# A minibinder for a loop-rich face of rubredoxin

The binder covers a patch of rubredoxin made mostly of loops, where proline, cysteine, valine, glycine and alanine lie alongside an arginine, two glutamates and a serine. The target comes from unclassified Methanocorpusculaceae, and the binder is a helical protein of 64 residues.

Target sequence: MPNNSYQYINLGTKPSKKCNNVKVYQASGQLGCMSKYKCRPCGYIYDEEVGDVPNVPPKTPFEKIPDTWECPVCGAGKESFAQIE

Starting binder: PSPAEIVAAAKKRHPELTDEQAEAVLQEAQDIWNQPEIWAPYSDEKAVRIMRNVIEFRIKQALQ

Modelled complex:
């Protein structure tokens, strides 16, 4: 299949940019867009590949998690998380 | 309540915790508590609840 140039652009330039609005659990694996976010009060790691089952399915971008979601360890809101990868 | 008061109460609930472990947990909790940007989004009540959960989590890590 011919490549999709938007996917390649996302892959190489912006580690903080979840692949420029492309669905990040992509079948090709080339995007590498899944990131990790650390809860600053307690250190819990939200891994987008893993999610927070059953509340948040695997492969859910942090931006798409409902704003009512809280850290499963300490209860801090999304505003207390910082992207670390 | 302050992180010192929370850790003191937690020591009573966790008699297996050594004074060294408790001091390490307290120091870490105090360092986090002193970062006002972390707590700005939260009411005082919620900030205290979060800090209690952080301290309990750190205690359980220390005790494995």
């Amino acid at each position: 299949m011919p490549n999709n140039s938007y996917q390649y652009i996302n892959l190489g330039t912006k580690p903080s940019k979840k692949c420029n609005n492309v669905k990040v659990y992509q079948a090709s694996g080339q995007l590498g867009c899944m990131s990790k976010y650390k809860c600053r009060p307690c250190g819990y790691i939200y891994d987008e590949e893993v999610g927070d089952v059953p509340n948040v399915p695997p492969k859910t971008p942090f931006e798409k998690i409902p704003d009512t979601w809280e850290c499963p360890v300490c209860g801090a809101g999304k505003e207390s998380f910082a992207q670390i990868e | 309540p302050s992180p010192a008061e929370i850790v003191a109460a937690a020591k009573k609930r966790h008699p297996e915790l050594t004074d060294e472990q408790a001091e390490a947990v307290l120091q870490e909790a105090q360092d986090i508590w002193n970062q006002p940007e972390i707590w700005a989004p939260y009411s005082d009540e919620k900030a205290v609840r979060i800090m209690r959960n952080v301290i309990e989590f750190r205690i359980k890590q220390a005790l494995q």

All structures and binding effects here are computed, not measured. Each round edits the parent, meaning the best binder so far.

## The binder's loop and flanking helices

Q: Binder Pro41 sits in a loop, against target Glu79. Would you rate Pro41Lys as positive, negative or null for predicted affinity?

A: Negative, most likely, so the parent stays. Lysine still touches target Glu79 but forms no salt bridge. Proline's rigidity may help shape this loop.

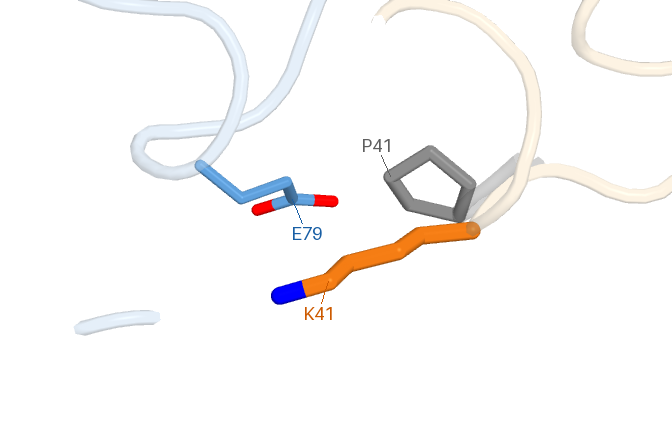
Pro41Lys beside target Glu79, with the old side chain gray, the new one orange and the target blue. Here and below, any dashes link polar atoms that lie close in one sampled model; a bond that most other predictions lack is treated as absent in the text.

Q: On binder helix 4, Lys46 pairs with target Glu70, and Ile50 covers target Pro41, Cys74, Gly75 and Ala76. Binder Asn53 hydrogen-bonds to the target's Cys74 backbone, and binder Val54 touches target Pro41 and Cys42. Is the predicted effect of Lys46Glu/Ile50Val/Asn53Lys/Val54Ile on affinity positive, negative or null?

A: Strongly negative, and no reliable binding arrangement emerges. Repulsion from target Glu70 is plausible, though no single edit can be blamed.

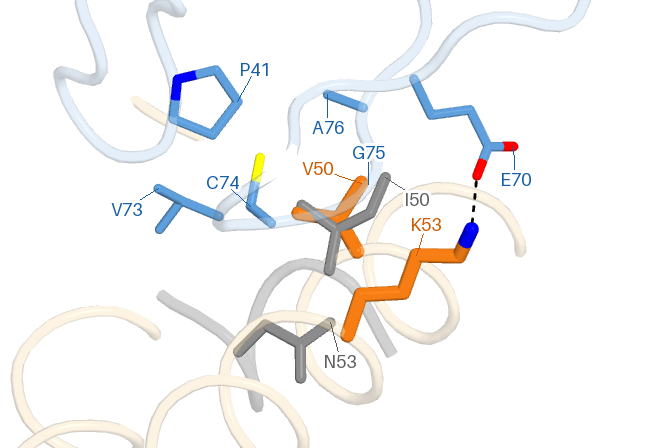
Ile50Val/Asn53Lys with target Pro41, Glu70 and Val73 through Ala76.

Q: Binder loop residue Tyr42 rests on target Ala76 and Glu79, and hydrogen-bonds to the target's Ser80 and Gly77 backbone. Is Tyr42His expected to enhance or reduce affinity?

A: It is expected to reduce it greatly. Histidine keeps the contacts with target Glu79 and Ser80 but loses Ala76 and Gly77. Binder Ile50 also loses target Gly75, while binder Trp39 gains target Pro41. The smaller ring probably cannot span tyrosine's site.

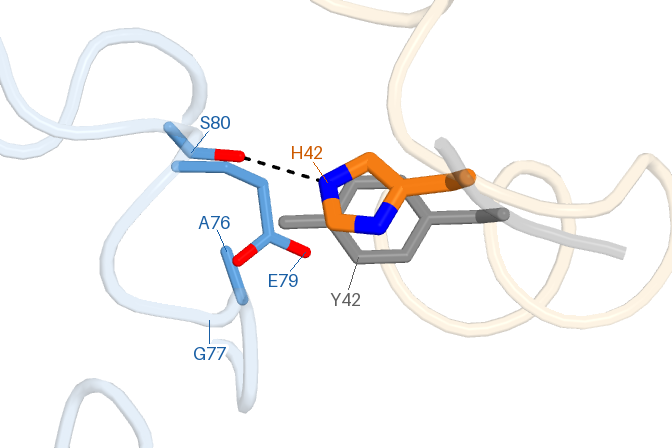
Tyr42His with target Ala76, Gly77, Glu79 and Ser80.

Q: Ile32, on binder helix 2, touches target Pro41. Binder Tyr42, Asn53 and Arg58 hydrogen-bond to the target backbone at Gly77, Cys74 and Cys42, respectively. How would you rate Ile32Tyr/Tyr42Arg/Asn53Ala/Arg58Met for predicted affinity?

A: Very negative, most likely. The binder cannot be placed with confidence. Alanine and methionine side chains cannot donate the original hydrogen bonds, which may contribute.

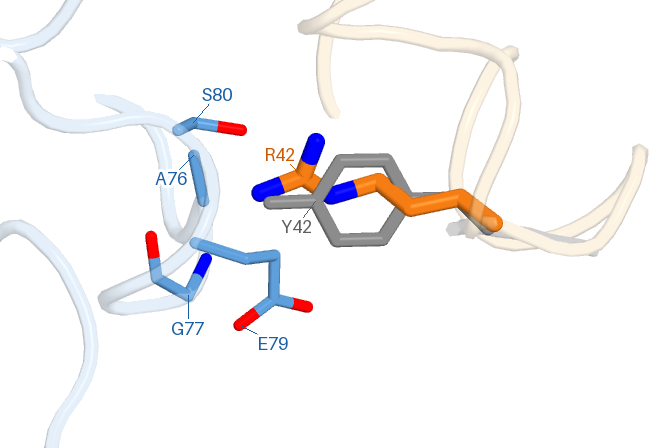
Tyr42Arg laid onto the parent's pose, with target Ala76, Gly77, Glu79 and Ser80.

Q: On binder helix 3, Glu37 grazes target Arg40, and Ile38 lies against target Arg40 and Pro41. Binder Ile32 shares that proline, while Phe57 on binder helix 4 meets target Val73. Is the modelled effect of Ile32Thr/Glu37Ser/Ile38Thr/Phe57Gln positive, negative or null?

A: Negative, by a wide margin. Binder Thr38 loses target Arg40, although the other contacts persist. The more polar replacements probably cover the target's proline and valine less well.

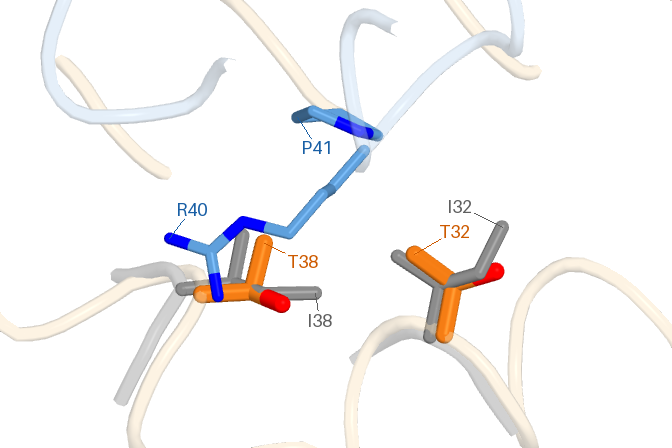
Ile32Thr/Ile38Thr with target Arg40 and Pro41.

Q: Binder Phe57 leans on target Val73. Is Phe57His expected to be affinity-enhancing or affinity-reducing?

A: Expected to be enhancing, and this design becomes the parent. Histidine also leans on target Val73, so the contacts do not explain the gain. A smaller, more polar ring may suit this spot.

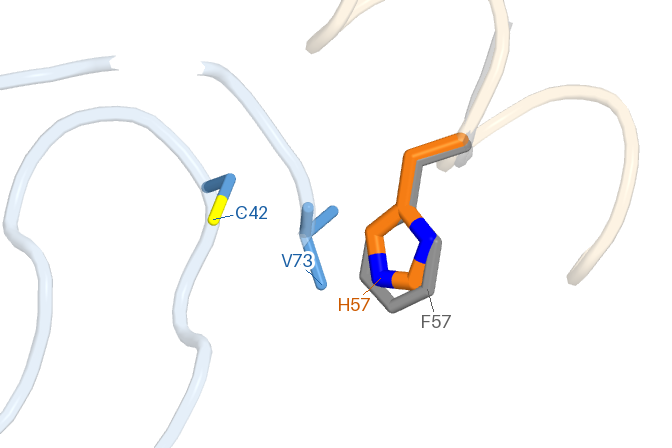
Phe57His with target Cys42 and Val73.

Q: Binder Ile32 touches target Pro41, binder Glu37 brushes target Arg40, binder Tyr42 reaches from target Ala76 to Ser80, and binder Lys46 pairs with target Glu70. Would you rate Ile32Asp/Glu37His/Tyr42Gln/Lys46Pro as positive, negative or null for predicted affinity?

A: Sharply negative, most likely, with no dependable docking. Possible causes include losing the aromatic ring, losing the positive charge and putting proline in a helix.

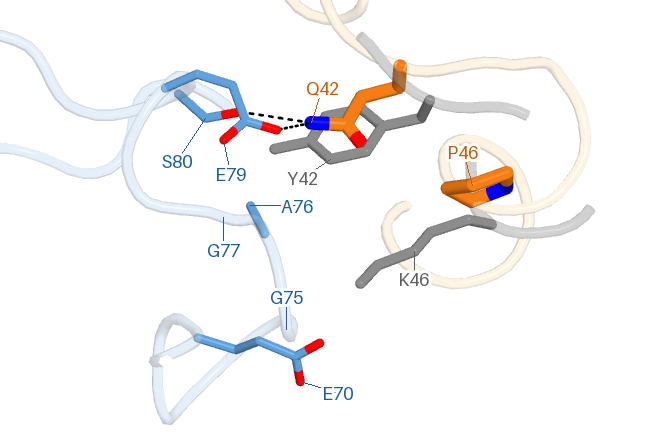
Tyr42Gln/Lys46Pro with target Glu70, Gly75 through Gly77, Glu79 and Ser80.

Q: Binder Ile38 meets target Arg40 and Pro41. Binder Asn53, Val54 and His57 together cover target Pro41, Cys42, Val73 and Cys74. What is the predicted effect of Ile38Pro/Asn53Lys/Val54Ile/His57Arg on affinity?

A: Strongly negative, leaving the binder's position uncertain. Proline may distort helix 3, and lysine may not reproduce asparagine's hydrogen bond, but these effects cannot be separated.

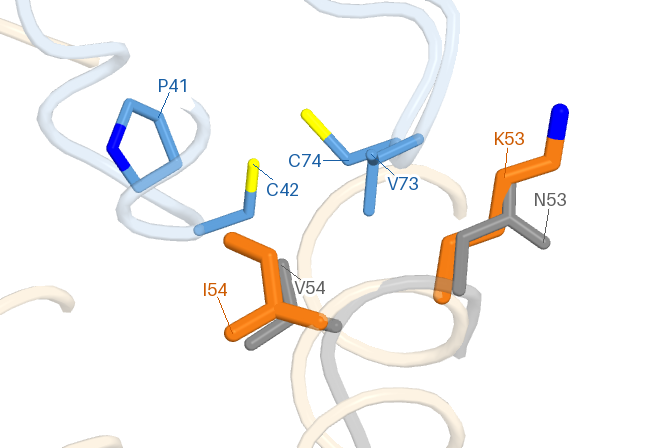
Asn53Lys/Val54Ile with target Pro41, Cys42, Val73 and Cys74.

## The contact face and the scaffold behind it

Q: Ile6, on binder helix 1, has no lasting contact with the target. Is Ile6Met expected to enhance or reduce affinity?

A: It is expected to enhance it, and Met6 joins His57 in the parent. Methionine makes no steady target contact either, so any benefit is presumably indirect, perhaps through the binder's own packing.

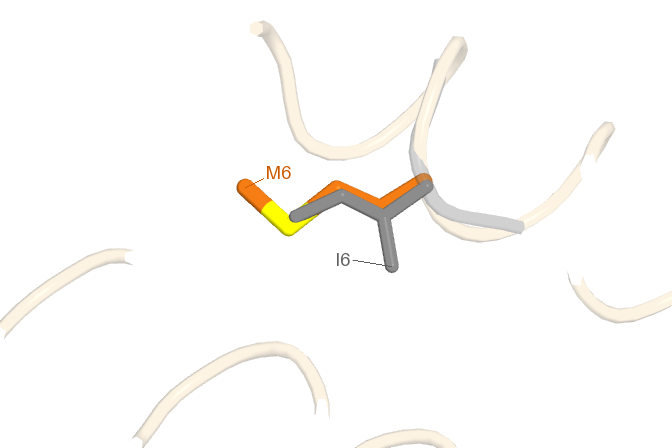
Ile6Met, with no target residue near enough to draw.

Q: Binder Ile38 touches target Arg40 and Pro41, and binder Ile50 covers target Pro41 and Cys74 through Ala76. Binder His57 and Arg58 meet the target's Val73 and Cys42 backbone, respectively. How would you rate Ile38Val/Ile50Glu/His57Lys/Arg58Phe for predicted affinity?

A: Very negative, most likely, and no trustworthy complex results. Burying glutamate against an uncharged patch is one plausible cost among several.

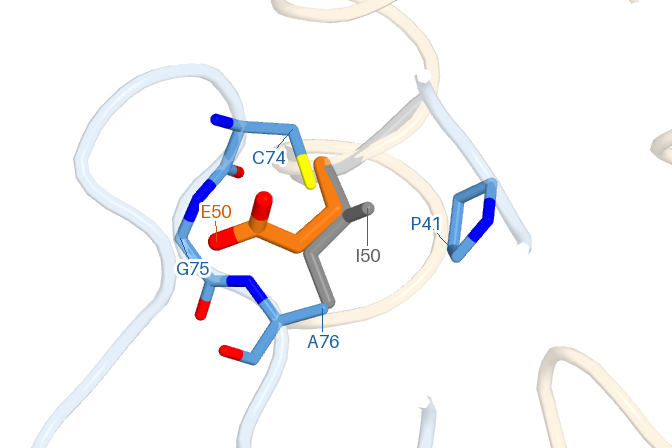
Ile50Glu laid onto the parent's pose, with target Pro41, Cys74, Gly75 and Ala76.

Q: Binder Lys46 forms a salt bridge with target Glu70. Is the computed effect of Lys46Leu on affinity positive, negative or null?

A: Strongly negative, with no reliable placement. Leucine cannot pair with a carboxylate, and this lone edit suggests that the salt bridge matters.

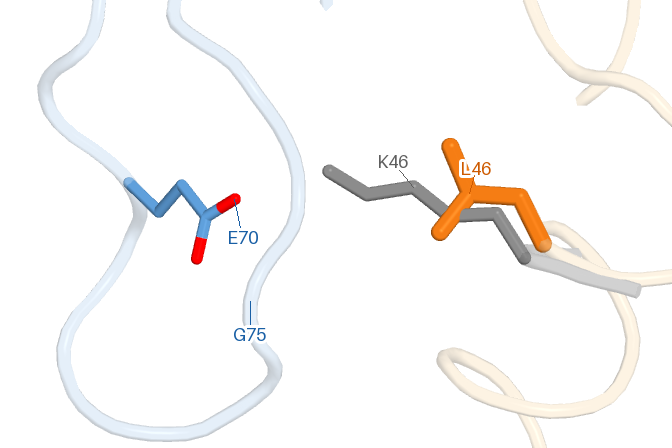
Lys46Leu with target Glu70 and Gly75.

Q: Binder His14 lies in a loop without consistent target contact. Is His14Ala expected to be affinity-enhancing or affinity-reducing?

A: Expected to be reducing. Alanine also lacks a steady target partner, so the contacts offer no explanation. Histidine may support the binder's fold.

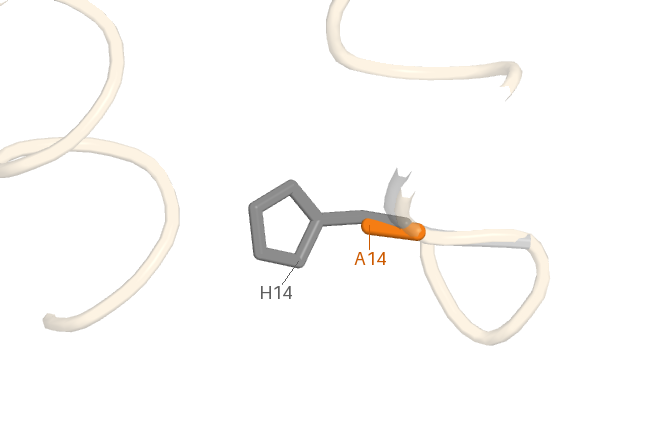
His14Ala, with no target residue close enough to show.

Q: Asp31, on binder helix 2, makes no persistent target contact. Would you rate Asp31Arg as positive, negative or null for predicted affinity?

A: Null, most likely, so the parent keeps Asp31. Arginine finds no steady partner on the target, which may be why the charge reversal is tolerated. Binder Arg58 loses its hydrogen bond to target Cys42 at little apparent cost.

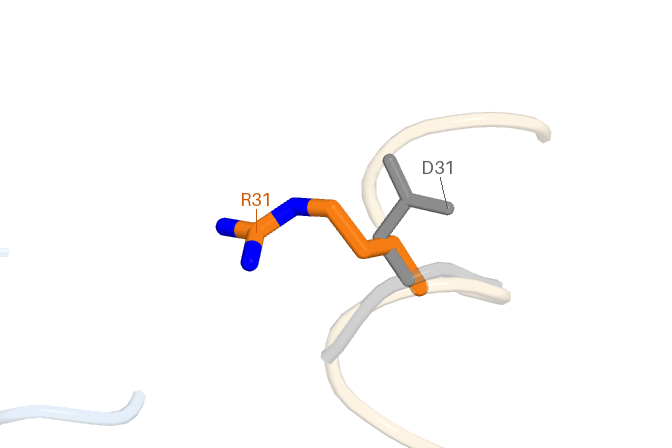
Asp31Arg, with no target residue within drawing range.

## Helix 4 and the target's charged residues

Q: Binder Lys46 offers its positive charge to target Glu70. Is the predicted effect of Lys46Trp on affinity positive, negative or null?

A: Heavily negative, and the binding geometry is uncertain. As with leucine, hydrophobic bulk seems a poor substitute for charge.

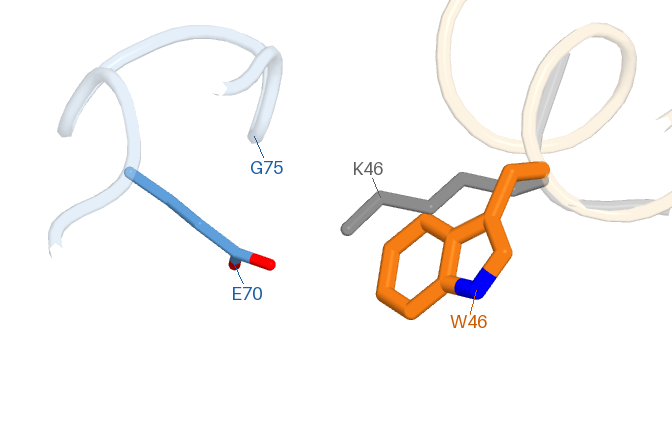
Lys46Trp laid onto the parent's pose, with target Glu70 and Gly75.

Q: Binder Pro41 and Tyr42 both touch target Glu79, binder Lys46 pairs with target Glu70, and binder Val54 meets target Pro41 and Cys42. Is Pro41Leu/Tyr42Val/Lys46Tyr/Val54Met expected to enhance or reduce affinity?

A: It is expected to reduce it greatly, with no convincing bound arrangement. This fits the earlier single-edit losses at binder positions 41, 42 and 46, and says little about methionine at 54.

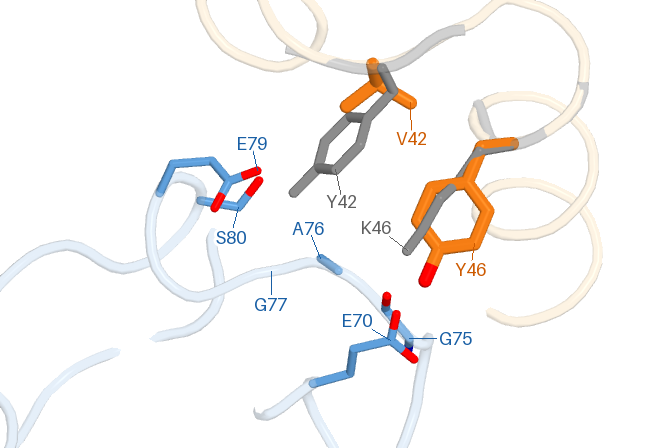
Tyr42Val/Lys46Tyr laid onto the parent's pose, with target Glu70, Gly75 through Gly77, Glu79 and Ser80.

Q: Binder Glu37 skims target Arg40, and binder Lys46 pairs with target Glu70. On binder helix 4, Val48 has no steady target contact, while Val54 touches target Pro41 and Cys42. How would you rate Glu37Asp/Lys46Arg/Val48Ala/Val54Ile for predicted affinity?

A: Positive, most likely, and all four edits are kept. Binder Asp37 forms a salt bridge with target Arg40. Binder Arg46 retains the bridge to target Glu70 and adds a hydrogen bond to the target's Gly75 backbone, while binder Arg49 now also pairs with that glutamate. Binder Ile54 touches target Pro41, Cys42 and Cys74, binder Ile50 loses target Pro41, and binder Ala48 stays unengaged.

Better charge pairing and fuller packing may both help, but no edit can take the credit alone. Val54Ile also appears in two combinations that fare badly.

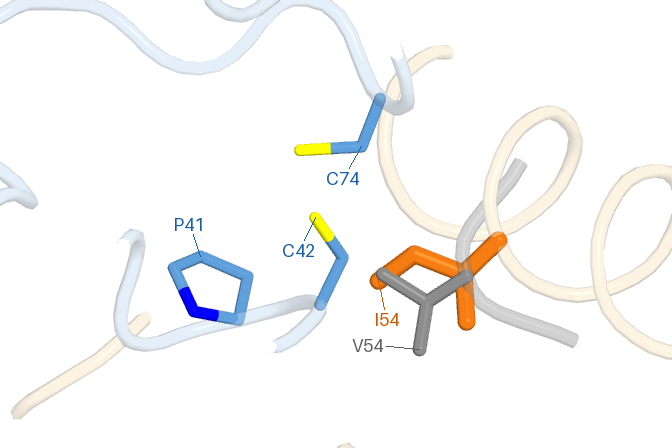
Val54Ile with target Pro41, Cys42 and Cys74.

## The whole interface

The best design carries Ile6Met/Glu37Asp/Lys46Arg/Val48Ala/Val54Ile/Phe57His. It is predicted to bind far better than the start, through a confidently modelled interface.

Final binder: PSPAEMVAAAKKRHPELTDEQAEAVLQEAQDIWNQPDIWAPYSDERAARIMRNIIEHRIKQALQ

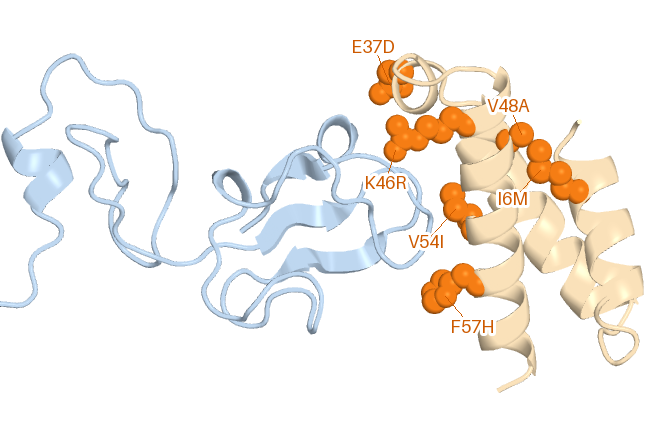
The final complex, with the target pale blue, the binder pale orange and side chains that differ from the start as orange spheres.

The predictions favor a positive side chain at binder position 46, facing target Glu70. In the binder's loop they favor proline at 41 and tyrosine at 42, which combines packing with hydrogen bonds to target Gly77 and Ser80. They also prefer histidine to phenylalanine at binder position 57 and, away from the interface, Met6 and His14.

Support for the rest comes from contacts and grouped edits. The favored binder has aliphatic side chains at 32, 38, 50 and 54 over the target's proline and cysteine loops, Asn53 bonded to the target backbone, and Asp37 facing target Arg40. The predictions argue against hydrophobic replacements at binder position 46, a shorter ring at 42 and, less certainly, polar or charged replacements for the interface isoleucines.